The target is an Amphi-Trp domain-containing protein from Chloroflexota, and the sequence shown may be one domain of it.

Target: MSTKSELNLKGKSVKDQLLAVEEILKSITKTNSVEILTNEELLVKYIPPKAIEMKIKIKFKYKDDVWRITLERE

Starting minibinder: MSKVFVALAELVSLLAEAIFTGKPGEYAEEIKEVLEKIKENPSFDESQRSFGKINIDILKDLLEDADEEVKEEFKDIIDELYEIINKEDD

The two are predicted to dock like this:
């Protein structure tokens, strides 16, 4: 059974948001996905190089001034 | 947030998935559609251009290790995207 979790990083410092993203990238497996909510464009620029290197699927959505970043391992 | 940057981010994710899975035919139409959206209004600020350049370099590296069919399908698309990102006006 696959699981999907949502992590709202809005309002956290940029440092805390980047640390949370690093933990997510390390922990993600084939049986889970994570949806990150952020208003920091820096996360959108930071995540793709790392996720692509780690073979983690990325999907971006932007709505209502919020980025929704979906991470899922292939 | 600009619509063209959203499209750029979506295109990067589509290209990465297509190259990683080795299934260019399944993604080709969607990739071209998103690329056309970018071409309609290619207005990027400097940090958005940097995002595009960084990710295109990574995609090119991935493409070098891919099957010949994948290379043939996406090499020109990635080159065109790079030219669009480096274009100054609009």
């Amino acid at each position: 059974m696959s699981t999907k979790s949502e992590l709202n990083l809005k309002g956290k410092s940029v440092k805390d948001q980047l640390l949370a993203v690093e933990e997510i990238l390390k922990s993600i497996t084939k049986t889970n996905s994570v949806e990150i909510l952020t208003n920091e464009e820096l996360l959108v620029k930071y995540i793709p190089p790392k996720a692509i290197e780690m073979k983690i699927k990325i999907k971006f959505k932007y709505k209502d001034d919020v980025w929704r970043i979906t991470l899922e391992r292939e | 947030m600009s619509k063209v940057f959203v499209a750029l981010a979506e295109l990067v994710s589509l290209l990465a998935e297509a190259i990683f899975t080795g299934k260019p035919g399944e993604y080709a139409e969607e990739i071209k559609e998103v690329l056309e959206k970018i071409k309609e209004n290619p207005s990027f600020d400097e940090s958005q251009r940097s995002f595009g350049k960084i990710n295109i370099d990574i995609l090119k590296d991935l493409l070098e290790d891919a099957d010949e069919e994948v290379k043939e399908e996406f090499k020109d698309i990635i080159d065109e995207l790079y030219e669009i990102i480096n274009k100054e006006d609009d």

None of these binders was made or assayed; their structures and binding effects are all predictions.

## Mutant 1: M1F

M1F, at the binder's N-terminus, ranks worse than the starting design, which serves as the baseline until a mutant outranks it. A flexible thioether gives way to an aromatic ring, but neither binder has a reliable position on the target, so contacts cannot explain the loss.

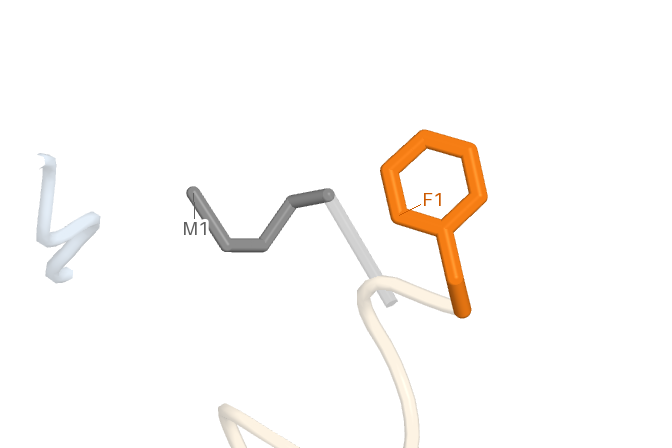
M1F, with the old binder overlaid on the new pose and no target residue near enough to draw; close-ups show old side chains in gray, new ones in orange and target residues in blue. Here and below, any dashes link polar atoms that lie close in one sampled model; only those that persist from model to model count as bonds in the text.

## Mutant 2: A9F

The predicted effect of A9F is negative. The swap adds considerable bulk to binder helix 1, though with the binding mode still unresolved, crowding is only a guess.

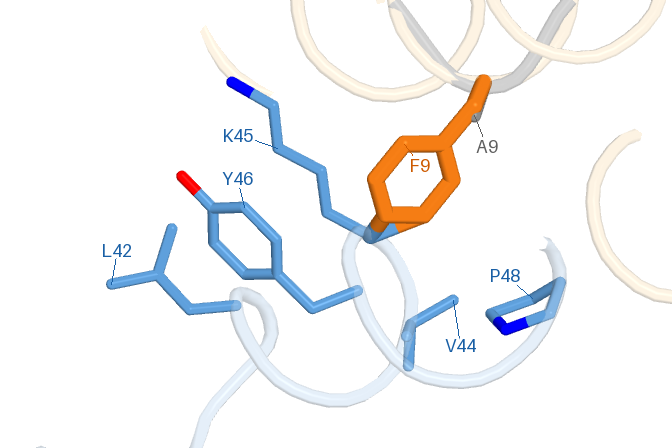
A9F with target L42, V44, K45, Y46 and P48, the old binder overlaid on the new pose.

## Mutant 3: S13D

S13D ranks lower than the baseline. It replaces a small neutral side chain on helix 1 with a carboxylate, which is costly to bury, but the docking is too uncertain to show whether burial occurs.

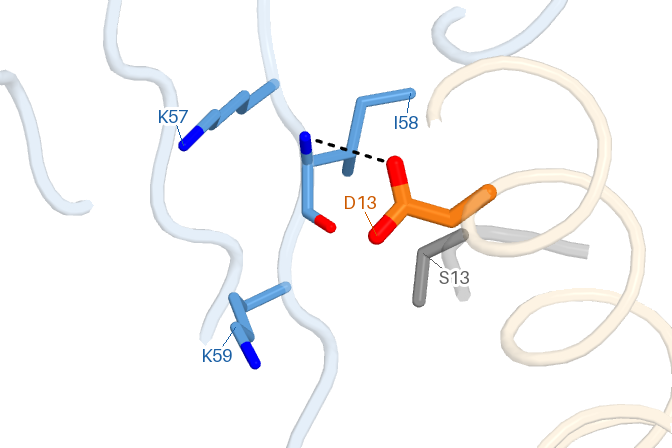
S13D with target K57, I58 and K59.

## Mutant 4: F5N

The F5N mutant is a poorer predicted binder. Helix 1 trades a large hydrophobic ring for a small polar amide. The lost nonpolar surface may matter, although no dependable contacts confirm this.

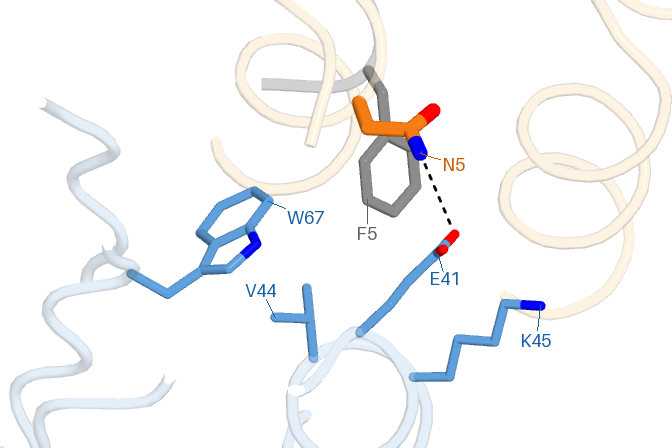
F5N with target E41, V44, K45 and W67.

## Mutant 5: S13F

S13F ranks about level with the baseline and is not kept. A ring seems better tolerated here than aspartate, but tolerance in a binder with no settled placement says little about the room available in an interface.

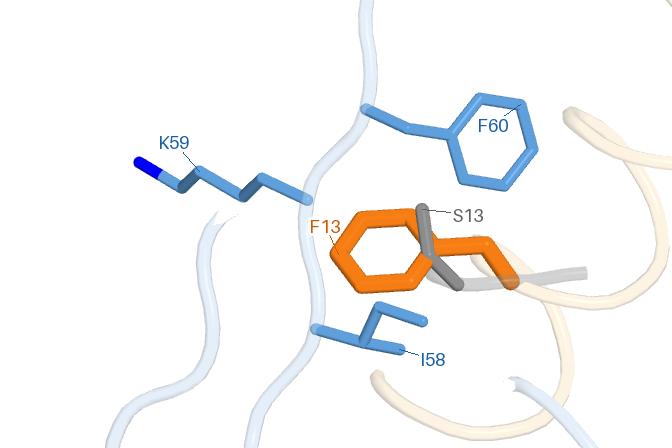
S13F with target I58, K59 and F60.

## Mutant 6: F51R

F51R, on binder helix 3, brings a predicted loss. As at position 5, an aromatic side chain becomes polar, this time positively charged. The complex remains too ill-defined to assign a cause.

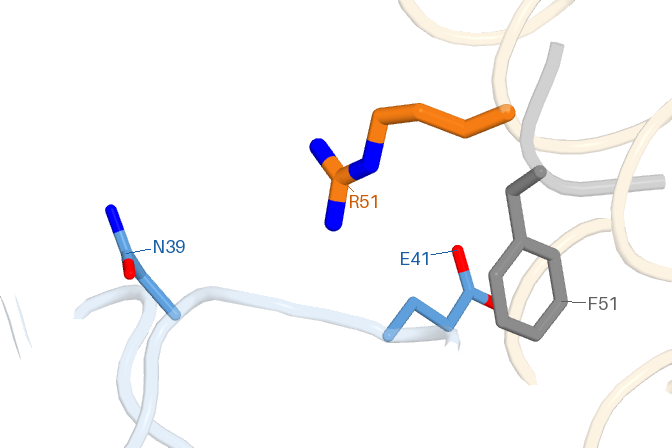
F51R with target N39 and E41, the old binder overlaid on the new pose.

## Mutant 7: V6L

With V6L, the design ranks worse. Leucine keeps this helix 1 position hydrophobic while lengthening the side chain and moving its branch point outward. No trustworthy contacts account for the result, and the starting design remains the baseline.

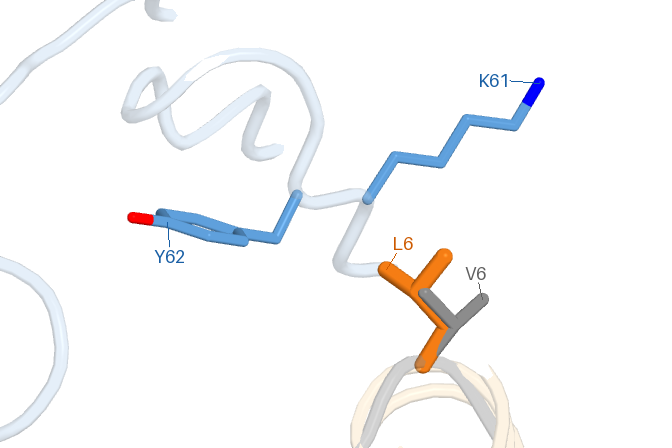
V6L with target K61 and Y62, the old binder overlaid on the new pose.

## Mutant 8: E17A

E17A ranks better and becomes the baseline. The binder now takes up a defined position on the target, yet its A17 makes no consistent contact there. The benefit may therefore be indirect: alanine favors a helix, and it removes a charge that could be awkward to accommodate at the interface.

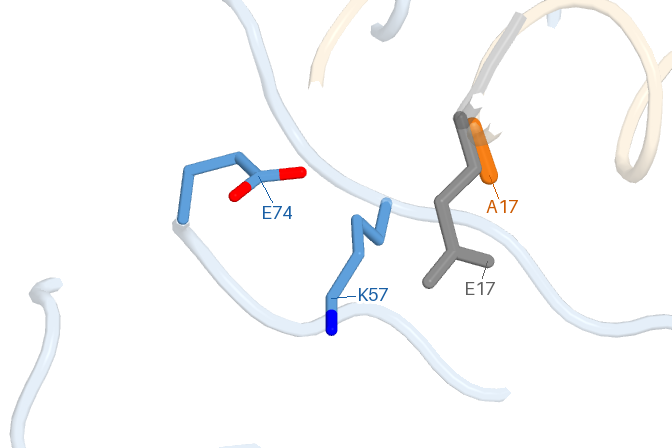
E17A with target K57 and E74.

## Mutant 9: F20I

F20I gives a predicted gain and is carried forward. On helix 1, the phenylalanine lies against target I52 and K55, whereas the isoleucine meets target K55 and E74. Binder A17 also comes to rest on target K57, while binder L62 loses its packing with target I52. The more compact side chain plausibly lets this end of the helix settle toward the target's strand.

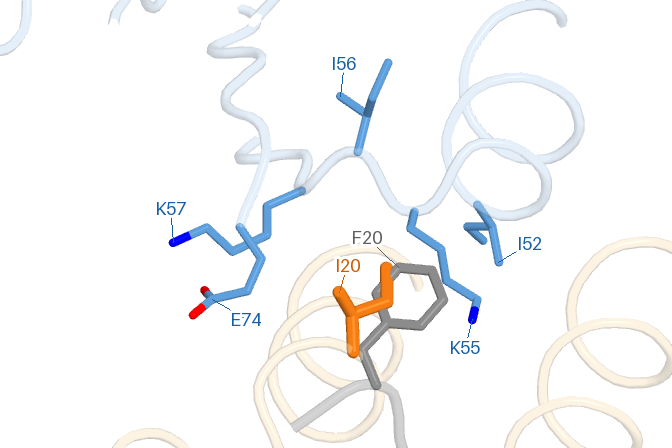
F20I with target I52, K55, I56, K57 and E74.

## Mutant 10: A17G/I58A

The double mutant A17G/I58A ranks higher and is the new baseline. Both swaps reduce local contact. G17 only grazes target K57, and on helix 3, A58 keeps target I52 but gives up target P49.

Neighboring binder residues take up these surfaces: I20 gains target K57, I54 gains target P49, and L59 gains target I52. Smaller residues may allow the helices to seat more closely, though neither swap can be credited alone.

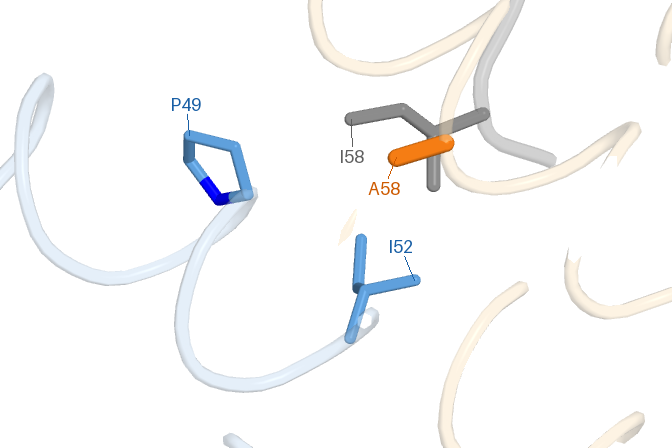
Binder swap I58A with target P49 and I52.

## Mutant 11: F51M

F51M produces a large predicted loss. The binder's phenylalanine spans K45 and P48 on the target's helical surface, while methionine retains only K45. Aromatic rings often pack well against proline, and the earlier loss with arginine is also consistent with a need for a flat ring over a flexible chain.

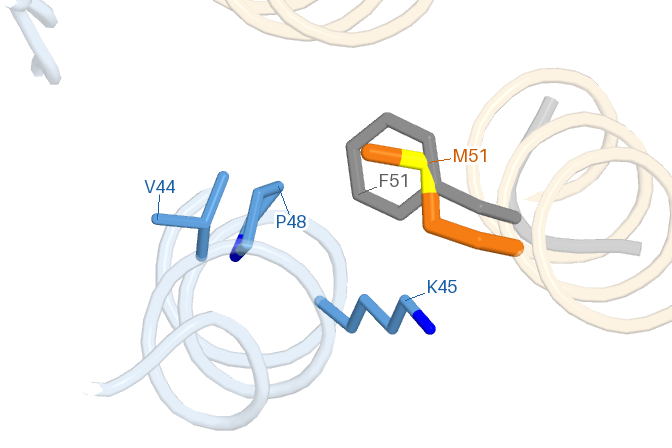
F51M with target V44, K45 and P48.

## Mutant 12: N55P/D65W

N55P/D65W, two swaps in helix 3, ranks far lower. Proline brushes target P48, P49 and I52 as lightly as asparagine does. The tryptophan finds no steady partner, where aspartate had a marginal contact with target K55.

Binder F51 also loses its packing on target P48. Proline lacks a backbone amide hydrogen and may distort the helix enough to shift that ring, but its effect cannot be separated from the tryptophan's.

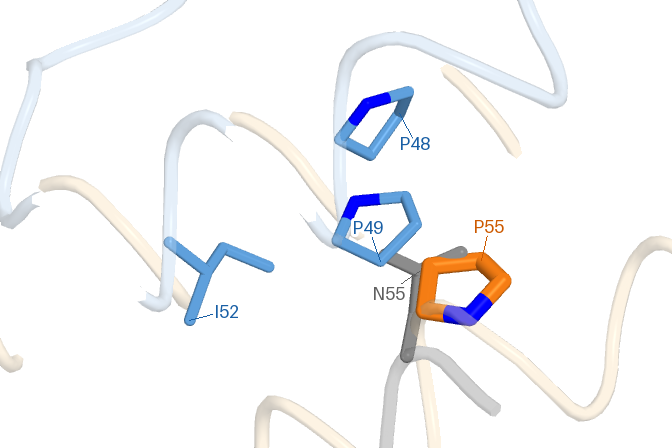
N55P with target P48, P49 and I52.

## Mutant 13: S13Y/L62Y

The predicted effect of S13Y/L62Y is strongly negative. In the baseline, binder S13 sits against target I58 and F60, and binder L62 against target I52 and K55. With two tyrosines, the binder no longer has a well-defined placement. Crowding is plausible, but either site could be responsible, particularly as S13F was neutral in the starting design.

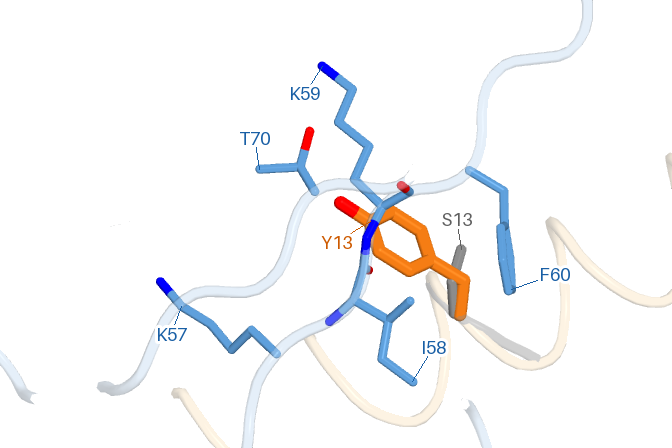
S13Y with target K57, I58, K59, F60 and T70, the mutant overlaid on the earlier design's pose.

## Mutant 14: S13A

The S13A mutant is a better predicted binder and replaces the baseline. Alanine packs against the same target residues as serine, I58 and F60, so the gain probably reflects chemistry: it removes a hydroxyl from a hydrophobic patch and favors the helix. This fits the loss with aspartate, while phenylalanine's bulk may have offset its nonpolar character.

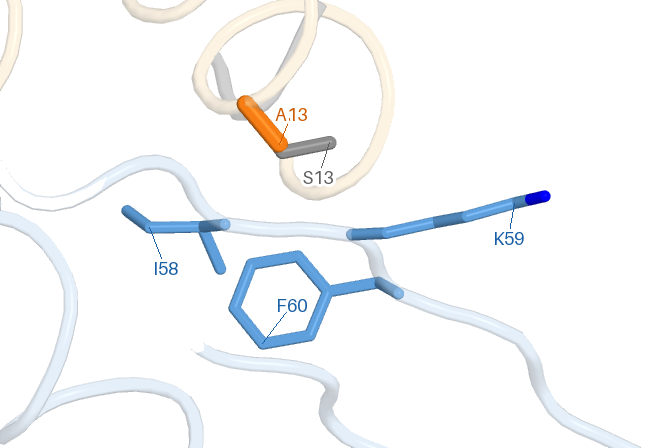
S13A with target I58, K59 and F60.

## Mutant 15: F5L

F5L ranks worse and is set aside. Binder F5 reaches target E41, V44, K45 and W67, bridging a helix and a strand. Leucine keeps the two charged residues but loses the hydrophobic V44 and W67. Together with F5N, this suggests that the site needs the ring's reach as well as a nonpolar side chain.

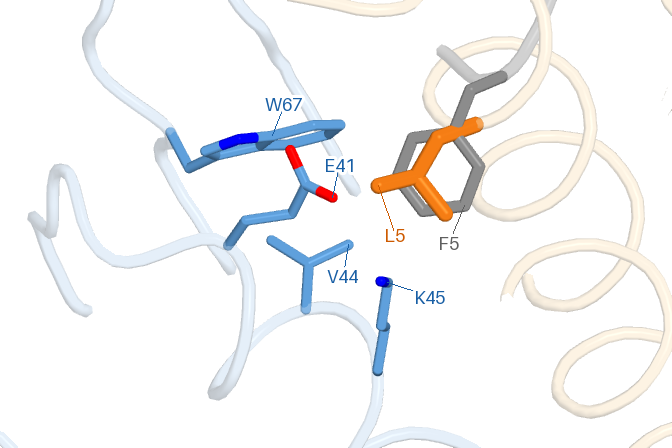
F5L with target E41, V44, K45 and W67.

## Mutant 16: M1S/V6I

For M1S/V6I the predicted effect is positive, and both swaps are kept. Binder M1 packs against target E41, Y62 and W67; serine stays against both aromatic residues and forms hydrogen bonds to E41 and W67. Binder I6, like valine, lies on target Y62 and W67.

The new hydrogen bonds may contribute, and phenylalanine's side chain at position 1 could not have made them. Isoleucine retains the β-branching that V6L removed. Neither swap is tried alone, so the gain belongs to the pair.

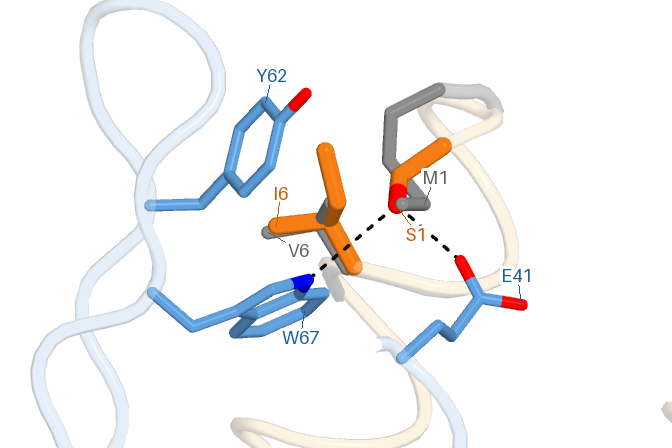
M1S/V6I with target E41, Y62 and W67.

## Mutant 17: Q48N

Q48N leaves the ranking essentially unchanged and is not adopted. Neither amide at this helix 3 position engages the target consistently, which probably explains why shortening the side chain matters so little.

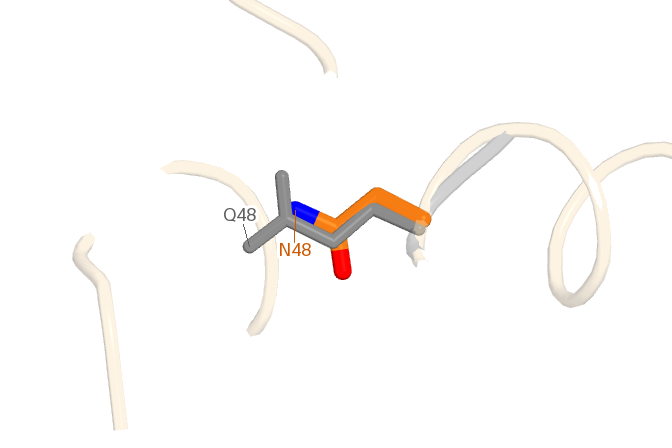
Q48N, with no target residue near enough to draw.

## What the target wants

The best design is mutant 16, which carries M1S/V6I/S13A/E17G/F20I/I58A relative to the start. It ranks far better than the starting design and has a confidently predicted interface.

Final binder: SSKVFIALAELVALLAGAIITGKPGEYAEEIKEVLEKIKENPSFDESQRSFGKINIDALKDLLEDADEEVKEEFKDIIDELYEIINKEDD

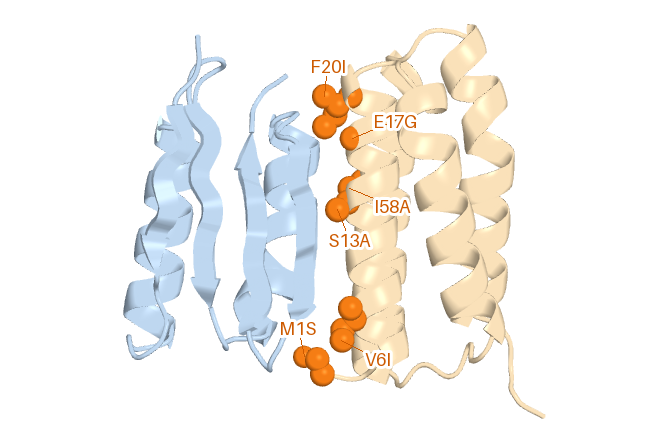
The final complex, with the target in pale blue, the binder in pale orange and side chains that differ from the start as orange spheres.

The predictions favor a largely hydrophobic face built from binder helices 1 and 3, with two aromatic anchors. Binder F5 reaches target V44 and W67, and binder F51 covers target K45 and P48. Polar residues complement them: binder S1 hydrogen-bonds to target E41 and W67, and binder S47 to target K45.

Small side chains are favored along the middle of this face. Binder A9 and A13 lie on the target patch formed by I58, F60 and W67, and binder A16 and A58 meet target I52. Position 17 does better small and uncharged, although glycine there is supported only together with A58.

Branched side chains complete the modelled interface. Binder I6 rests on target Y62 and W67, and binder I20 and T21 on target K57 and E74. Binder I54, L59 and L62 follow the target surface from P49 through I52 to K55.

The predictions argue against replacing either aromatic anchor, even with another hydrophobic residue, and against polar side chains at position 13. Bulk at position 9 is also disfavored, though only tested before the binder had a defined placement. Proline within helix 3 and large aromatics at positions 13, 62 and 65 deserve caution, with the evidence against them coming only from paired swaps.